# Antibody variants against an HxlR family transcriptional regulator

Target, an HxlR family transcriptional regulator: MSEHSEHNEEYEVCTEVIGEVLKIVAVKRAVHVIGELHDGPQRFNRLRRNLGNISTQSLTVILRHLEQNGIIQRQVMPTMPVTVEYSLTEQGREFEDVLNVIHDWGASRREHRTSLGKASSLSEK

Starting antibody Fv, numbered sequentially along each chain: VH: QVQLVQSGAEVKKPGSSVKVSCKASGYSFSSHNMSWVRQAPGQGLEWIGGIRMYLDKTNYNAKFQGRVTITVDKSTTTAYMELSSLRSEDTAVYFCARVFITSSSKSLDVWGQGTTVTVSS VL: DIQMTQSPSSLSASVGDRVTITCKASQSVQKYVAWYQQKPGKAPKFLIYAGSNRASGVPDRFSGSGSGTDFTLTISSLQPEDFATYFCQQTYSFPFTFGQGTKLEIK

The two are predicted to dock like this:
């Protein structure tokens, strides 16, 4: 970091933090996996079915992504045969609050743009 | 002031349906999930189901699966719960309740006043 | 479904008493238990979330503790307005079940 401008370093740190958060939500169906796990722990095959029979490969990639980001955890259950359950971490449960806020902002934004269109139409006469 | 105001009491015959409304005010409606809970006379609380706003996804207690439908109208900030094929044991007070946003908990922080549904022959 | 069993089902106490209500889950719910107060003819009132956190505006005499399967609600010095029915709820896995309730009556 010593060879870069201080301004460059500050910019990179800001975009890095924001970029990390955006990478979590940028993975398609990651939001849906979080949503399904919000109701409690689930096994792999139940998640697959609840996500419209998503491919095993796709779900494996998503689950690894979410686990690497600390959003979910996996637990080996003492069943016969042994089963694995996935659940939200505390950070993962908090992340749905972020998703709710993003959705609310987006819904409000969509309504505002529609209202501006209506107001322009009315003011024309 | 955060409020959930529910529709009035209903008297229904067995086999019919009831639809209870829950009008939300004082907060951004889509920022909180919503649950429905009932309480039979002299009994405890029973979780019926809920809706996650950002996915428009419902989840129901299996006891009510196939008989209950939870919906929202975001434009009127109103949630609905419809229960069909009513039986006398469905006689209860029905509550809507907002899910608390600011924790890892799915607690119910604001409750409607309750709607009494009486199912009698 | 995760069963939530409260004890006692009822108790009598005097103003100023310390009261403890317990709630046992049939399997681990980690810390995800909420507590509610309900007076006759009224909707439940939110008291405690995630085992031990007081909701906004709840007096300090109310405290929650526990994790896993065993949870307690403690009222350190009863006031006249505390006579009500108390419910626990697990918020870990759907259906998000309630305990059967504990009625706290004035002695």
């Amino acid at each position: 970091m010593s060879e870069h401008s201080e301004h460059n370093e500050e910019y990179e740190v800001c975009t890095e933090v924001i970029g990390e958060v955006l990478k979590i939500v940028a993975v398609k169906r990651a939001v849906h996996v979080i949503g399904e796990l919000h109701d409690g722990p689930q096994r792999f095959n139940r998640l697959r079915r609840n996500l419209g029979n998503i491919s095993t490969q796709s779900l494996t990639v998503i689950l690894r992504h979410l686990e690497q980001n600390g959003i979910i955890q996996r637990q080996v259950m003492p069943t016969m045969p042994v089963t694995v359950e996935y659940s939200l971490t505390e950070q993962g449960r908090e992340f749905e609050d972020v998703l709710n806020v993003i959705h609310d902002w987006g819904a409000s934004r969509r309504e505002h743009r529609t209202s501006l269109g209506k107001a322009s139409s009315l003011s024309e006469k | 002031q955060v409020q959930l105001v529910q529709s009035g009491a209903e008297v229904k015959k067995p086999g019919s349906s009831v639809k209870v409304s829950c009008k939300a005010s004082g907060y951004s409606f889509s920022s909180h999930n919503m649950s429905w809970v009932r309480q039979a006379p002299g009994q405890g609380l029973e979780w019926i189901g809920g809706i996650r706003m950002y996915l428009d996804k419902t989840n129901y207690n299996a006891k009510f699966q196939g008989r209950v439908t939870i919906t929202v109208d975001k434009s009127t900030t109103t949630a609905y719960m419809e229960l069909s094929s009513l039986r006398s044991e469905d006689t209860a007070v029905y509550f809507c309740a907002r899910v608390f946003i600011t924790s890892s908990s799915k607690s119910l922080d604001v409750w409607g006043q309750g709607t009494t549904v009486t199912v009698s022959s | 479904d995760i069963q939530m069993t409260q004890s006692p089902s009822s108790l009598s106490a005097s103003v100023g008493d310390r009261v403890t209500i317990t709630c046992k889950a049939s399997q681990s719910v980690q810390k995800y238990v909420a507590w509610y107060q309900q007076k006759p003819g009224k909707a439940p009132k939110f008291l405690i979330y995630a085992g031990s956190n007081r909701a906004s505006g709840v007096p300090d005499r109310f405290s929650g503790s526990g994790s896993g399967t065993d949870f307690t609600l403690t009222i350190s010095s009863l006031q006249p307005e505390d006579f009500a029915t108390y419910f626990c709820q697990q918020t870990y896995s759907f259906p998000f079940t309630f305990g059967q309730g504990t009625k706290l009556e004035i002695k």

All structures and binding changes here are computed predictions, not measurements.

## The CDR loops around target D39 and D104

Q: Rank VH R52L against the starting design. Which is predicted to bind more strongly?

A: Neither; they look equivalent. Arginine forms a salt bridge with target D39 and a hydrogen bond to the target G35 backbone. Leucine gives up both but rests against target G35 and H38, which may compensate. The start remains the working design.

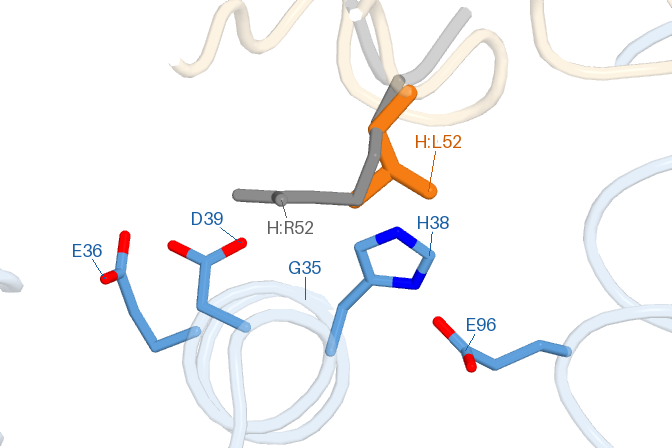
VH R52L beside target G35, H38 and D39, with the old side chain gray, the new one orange and target residues blue. In every panel, a dashed line is a polar contact in that particular model; the discussion ignores those that don't recur across predictions.

Q: Is VH T102G + VL F94A a stronger or weaker binder than the working design?

A: Stronger, by prediction, and it becomes the working design. VH T102 only grazes target D97, so glycine sacrifices little. VL A94 keeps phenylalanine's backbone hydrogen bond and contact with target D39, suggesting the ring is dispensable. These contacts do not explain the gain or show which replacement supplies it.

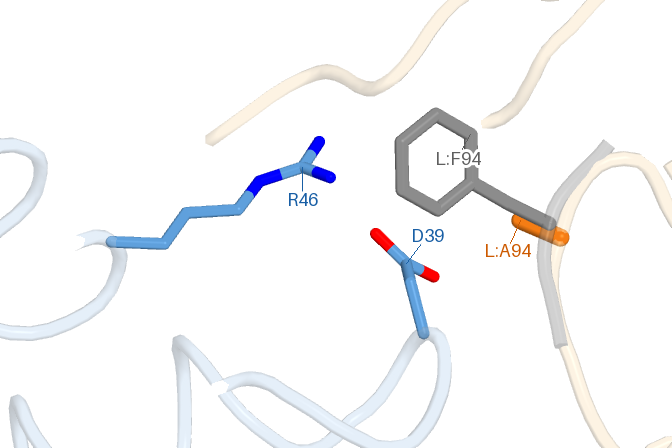
VL F94A near target D39 and R46.

Q: Would I regret ordering VH S28R, binding-wise?

A: Not really; predicted binding is unchanged. Serine's hydrogen bond to target D104 becomes a salt bridge. Either partner apparently satisfies this carboxylate, and serine stays.

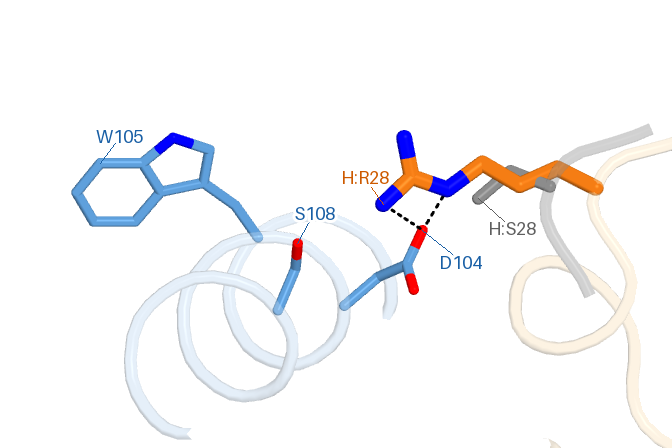
VH S28R with target D104, W105 and S108.

Q: Suppose VH S31D + VH I101R is introduced. What happens to binding?

A: Little change is expected, and neither is kept. VH R101 trades isoleucine's contact with target D97 for a hydrogen bond to the target N100 backbone and a salt bridge with target D104. However, VH D31 brings a negative charge near that same carboxylate, and VH S28 loses its bond to it. Gains and losses may cancel.

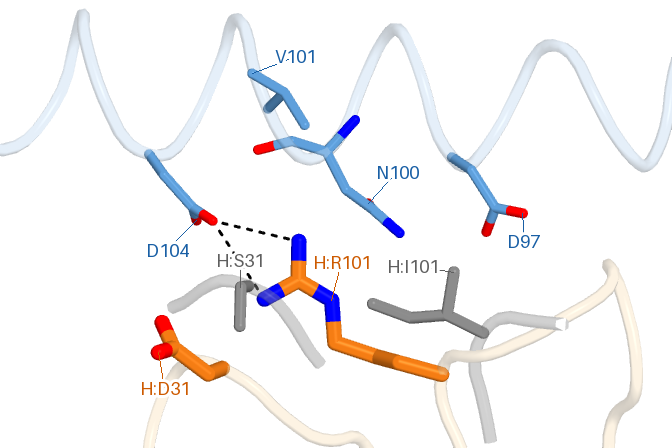
VH S31D + VH I101R among target D97, N100, V101 and D104.

Q: Which should bind more strongly, VH L55N + VL S93N or the working design?

A: The working design, by a large predicted margin, so it stays. VH L55 lies against target G35, while VL S93 skims the target loop from D39 to P41. The candidate cannot be placed reliably on the target, leaving its contacts unknown. Losing leucine's nonpolar surface is a plausible cause, but either replacement could be responsible.

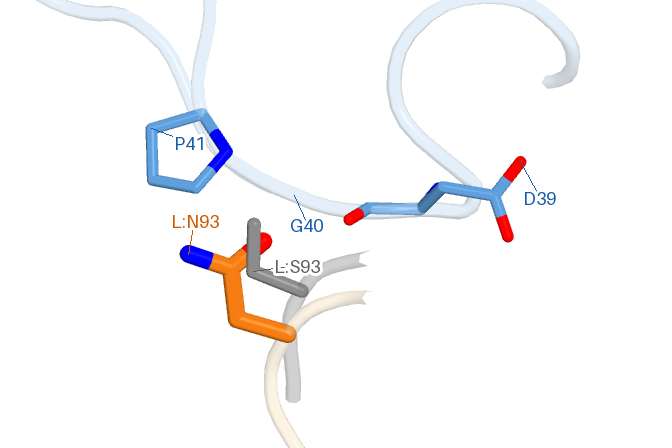
VL S93N alongside target D39, G40 and P41.

Q: Is VL Y92L stronger or weaker than the working design?

A: Neither; it is modelled about on par and is not adopted. Tyrosine leans on target P41, whereas leucine only brushes nearby residues. Meanwhile, VH L55 shifts from target G35 to target V31 and H32. The contact between ring and proline seems optional.

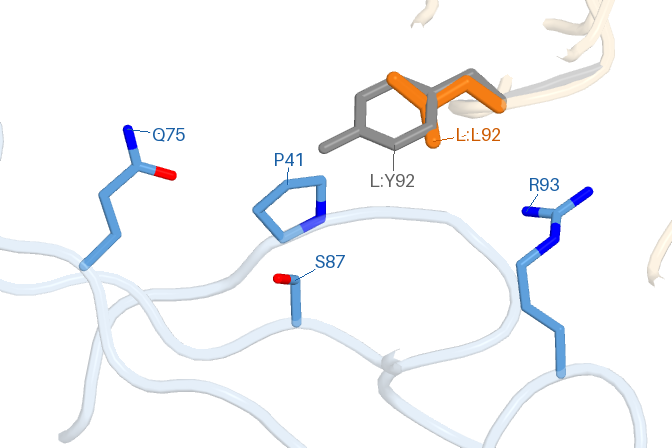
VL Y92L with target P41, Q75, S87 and R93.

Q: Is VH S28A + VH R52N something I'd regret ordering?

A: Probably; predicted binding gets worse, and the pair is dropped. Alanine cannot make serine's hydrogen bond to target D104. Asparagine loses arginine's salt bridge to target D39 and scarcely reaches target H38. Either loss, or both, could account for the decline.

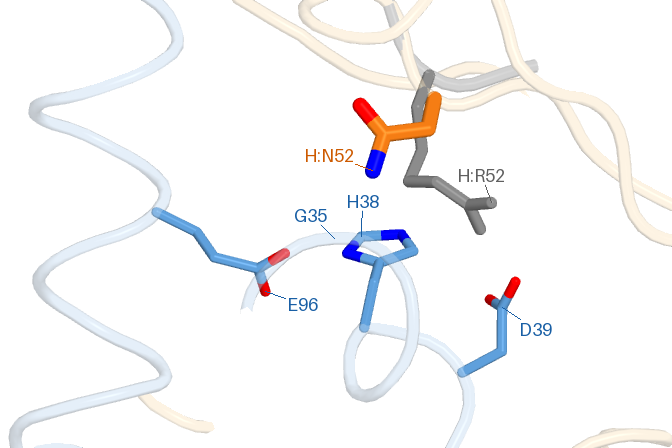
VH R52N near target G35, H38, D39 and E96.

## The VH loops along the target helices

Q: Suppose VH S104G goes into CDR-H3. How does binding respond?

A: It is predicted to improve, and glycine joins the working design. The backbone hydrogen bond to target R93 survives, while serine's packing against that residue disappears. With no new contact to explain the gain, glycine may simply let the loop settle more comfortably.

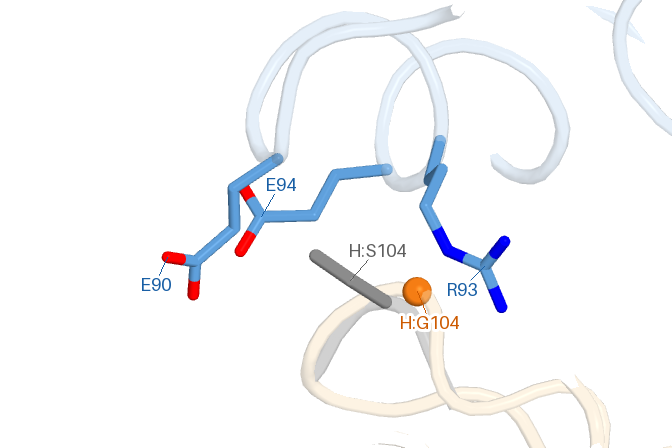
VH S104G beside target E90, R93 and E94.

Q: Rank VH R52L against the present working design. Which binds more strongly?

A: The candidate is predicted to be stronger and is carried forward. Leucine again gives up arginine's polar bonds and sits against target G35 and H38. This time VH K57 takes over the salt bridge to target D39. That handover may explain why a replacement that is neutral in the starting design helps here.

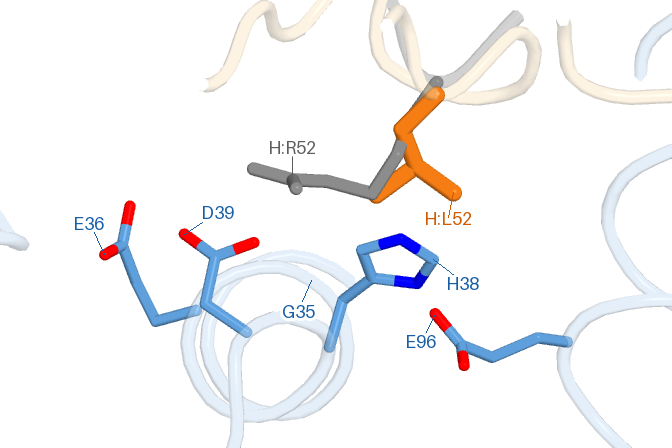
VH R52L with target G35, E36, H38 and D39.

Q: Does VH N59Y make a stronger or weaker binder?

A: Neither; computed binding is about level, so asparagine stays. Its hydrogen bond to target D39 gives way to one from tyrosine to target H38, with the ring touching both residues. This looks like an even exchange.

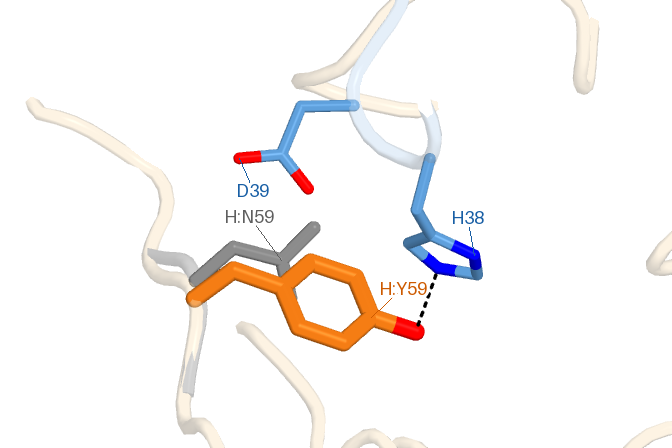
VH N59Y next to target H38 and D39.

Q: Would I regret ordering VH K57F + VH S105G?

A: Probably; predicted binding gets far worse, and neither is kept. Phenylalanine meets target H32 and G35 but cannot replace lysine's salt bridge to target D39, and VH K106 loses a hydrogen bond to target H38. VH position 105 only grazes target R93 either way. Removing the positive charge beside target E36 and D39 is the likelier cause, though it is not tested alone.

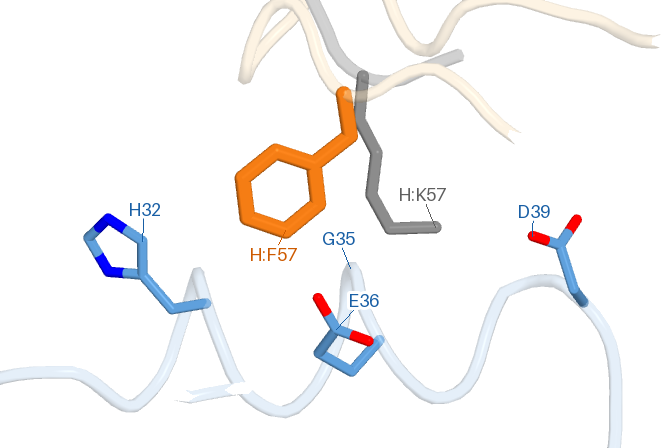
VH K57F among target H32, G35, E36 and D39.

Q: Suppose VH Y54F is introduced. What becomes of binding?

A: Probably little changes, according to the prediction, and tyrosine stays. Removing the hydroxyl costs a hydrogen bond to target E96, but the ring still nestles among target V31, E96, L99, N100 and H103. The aromatic surface appears to matter more than the hydroxyl.

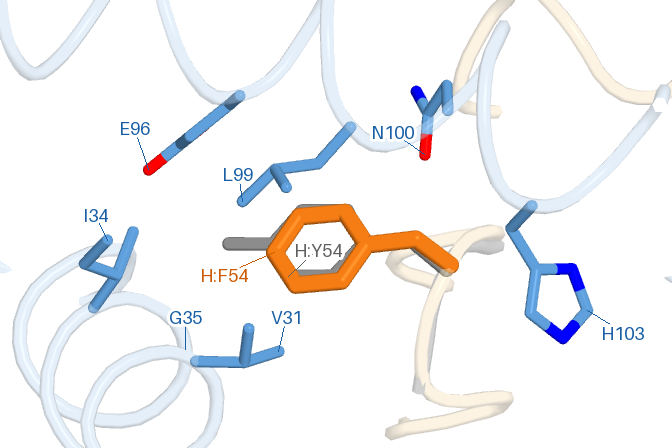
VH Y54F with target V31, E96, L99, N100 and H103.

Q: Between VH S28N and the working design, which binds more strongly?

A: Neither; they are predicted to be equivalent, and serine remains. Both small polar side chains donate a hydrogen bond to target D104, apparently doing the same job.

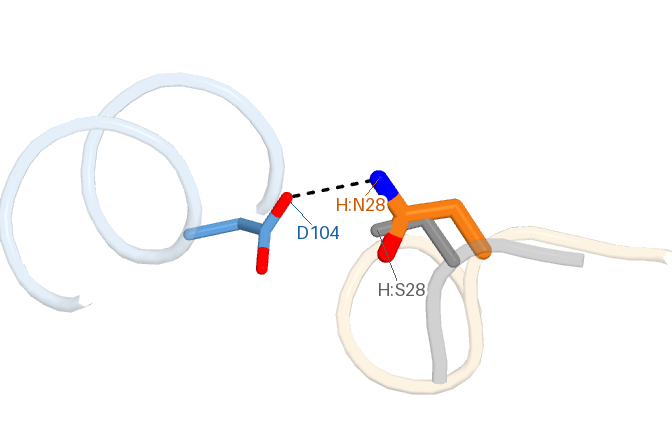
VH S28N beside target D104.

## CDR-H3 and its neighbours around target R93

Q: Is VH G104Y a stronger or weaker binder than the working design?

A: Much weaker, by prediction, so glycine stays. Tyrosine keeps the backbone hydrogen bond to target R93 and adds packing against target E90 and R93, but VH K106 loses a hydrogen bond to target H38. Glycine outperforms both serine and tyrosine here, suggesting that the loop needs room or flexibility more than extra contact.

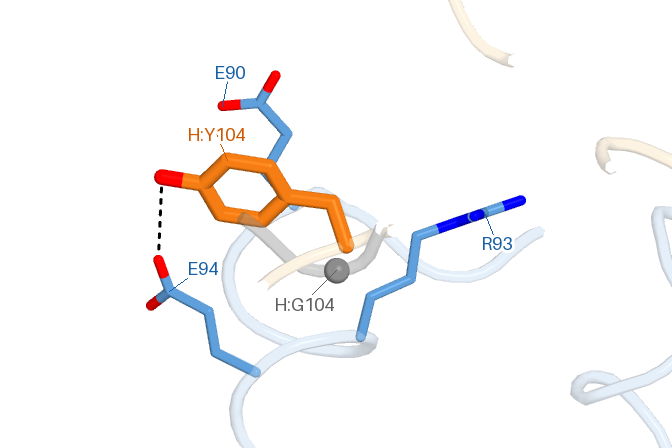
VH G104Y near target E90, R93 and E94.

Q: Is VH H32Y + VH S105G an order I'd regret?

A: Not really; modelled binding is unchanged, and the pair is left out. Either ring at VH position 32 only brushes target N100, and VH G105 loses serine's faint contact with target R93. Elsewhere, new hydrogen bonds to target E94 and D104 may offset the lost salt bridge between VH K106 and target E96.

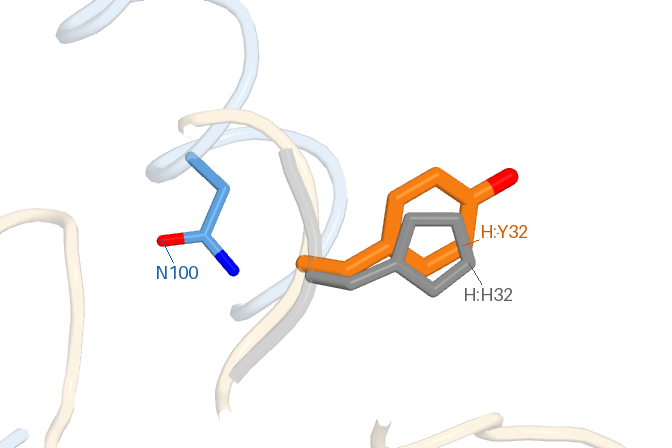
VH H32Y next to target N100.

Q: Suppose VH K106Y + VL A94V is introduced. What happens to binding?

A: It is expected to improve, and both are kept. Lysine pairs with target E96 but sits near the like charge of target R93. Tyrosine removes that repulsion, lies against target H38, R93 and E96, and hydrogen-bonds to the histidine and glutamate. CDR-H3 also gains backbone hydrogen bonds to target E94. Valine preserves alanine's contacts with target D39, so tyrosine is the more plausible contributor, although neither replacement is isolated.

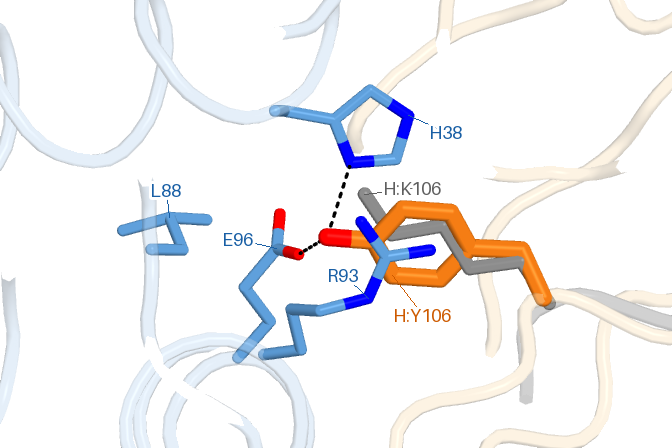
VH K106Y among target H38, L88, R93 and E96.

## The whole interface

The best design carries VH R52L + VH T102G + VH S104G + VH K106Y + VL F94V. It is predicted to bind far more strongly than the start, with a confidently modelled interface.

Final sequence: VH: QVQLVQSGAEVKKPGSSVKVSCKASGYSFSSHNMSWVRQAPGQGLEWIGGILMYLDKTNYNAKFQGRVTITVDKSTTTAYMELSSLRSEDTAVYFCARVFIGSGSYSLDVWGQGTTVTVSS VL: DIQMTQSPSSLSASVGDRVTITCKASQSVQKYVAWYQQKPGKAPKFLIYAGSNRASGVPDRFSGSGSGTDFTLTISSLQPEDFATYFCQQTYSVPFTFGQGTKLEIK

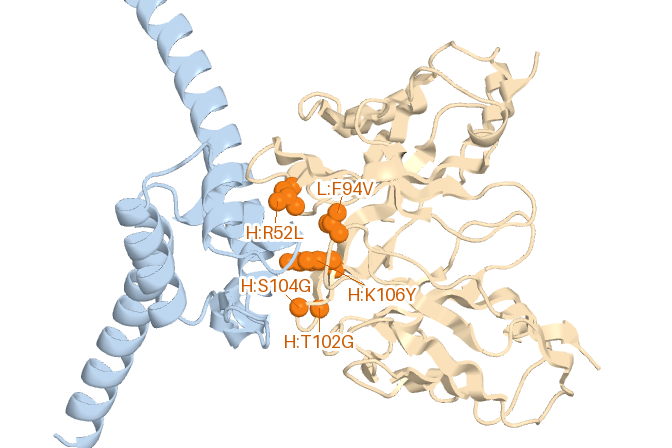
The final complex, with the target pale blue, the binder pale orange and side chains that differ from the start as orange spheres.

In CDR-H2, the predictions favor an aromatic ring at VH 54, between target V31 and L99, and leucines at VH 52 and 55 along the target helix from V31 to H38. Leucine at VH 52 seems to pay off when VH K57 supplies the positive charge for target D39, which also hydrogen-bonds to VH N59 and the VL 94 backbone.

In CDR-H3, they favor glycine at VH 104, whose backbone engages target R93 and E94. Glycine at VH 102 and tyrosine at VH 106 are also favored, each as part of a pair. Near target D104, serine, asparagine and arginine serve about equally at VH 28.

The predictions argue against bulk at VH 104. Paired replacements also caution, less conclusively, against losing the charge at VH 57, putting a short polar side chain at VH 52 or 55, or removing the hydrogen bond donor at VH 28.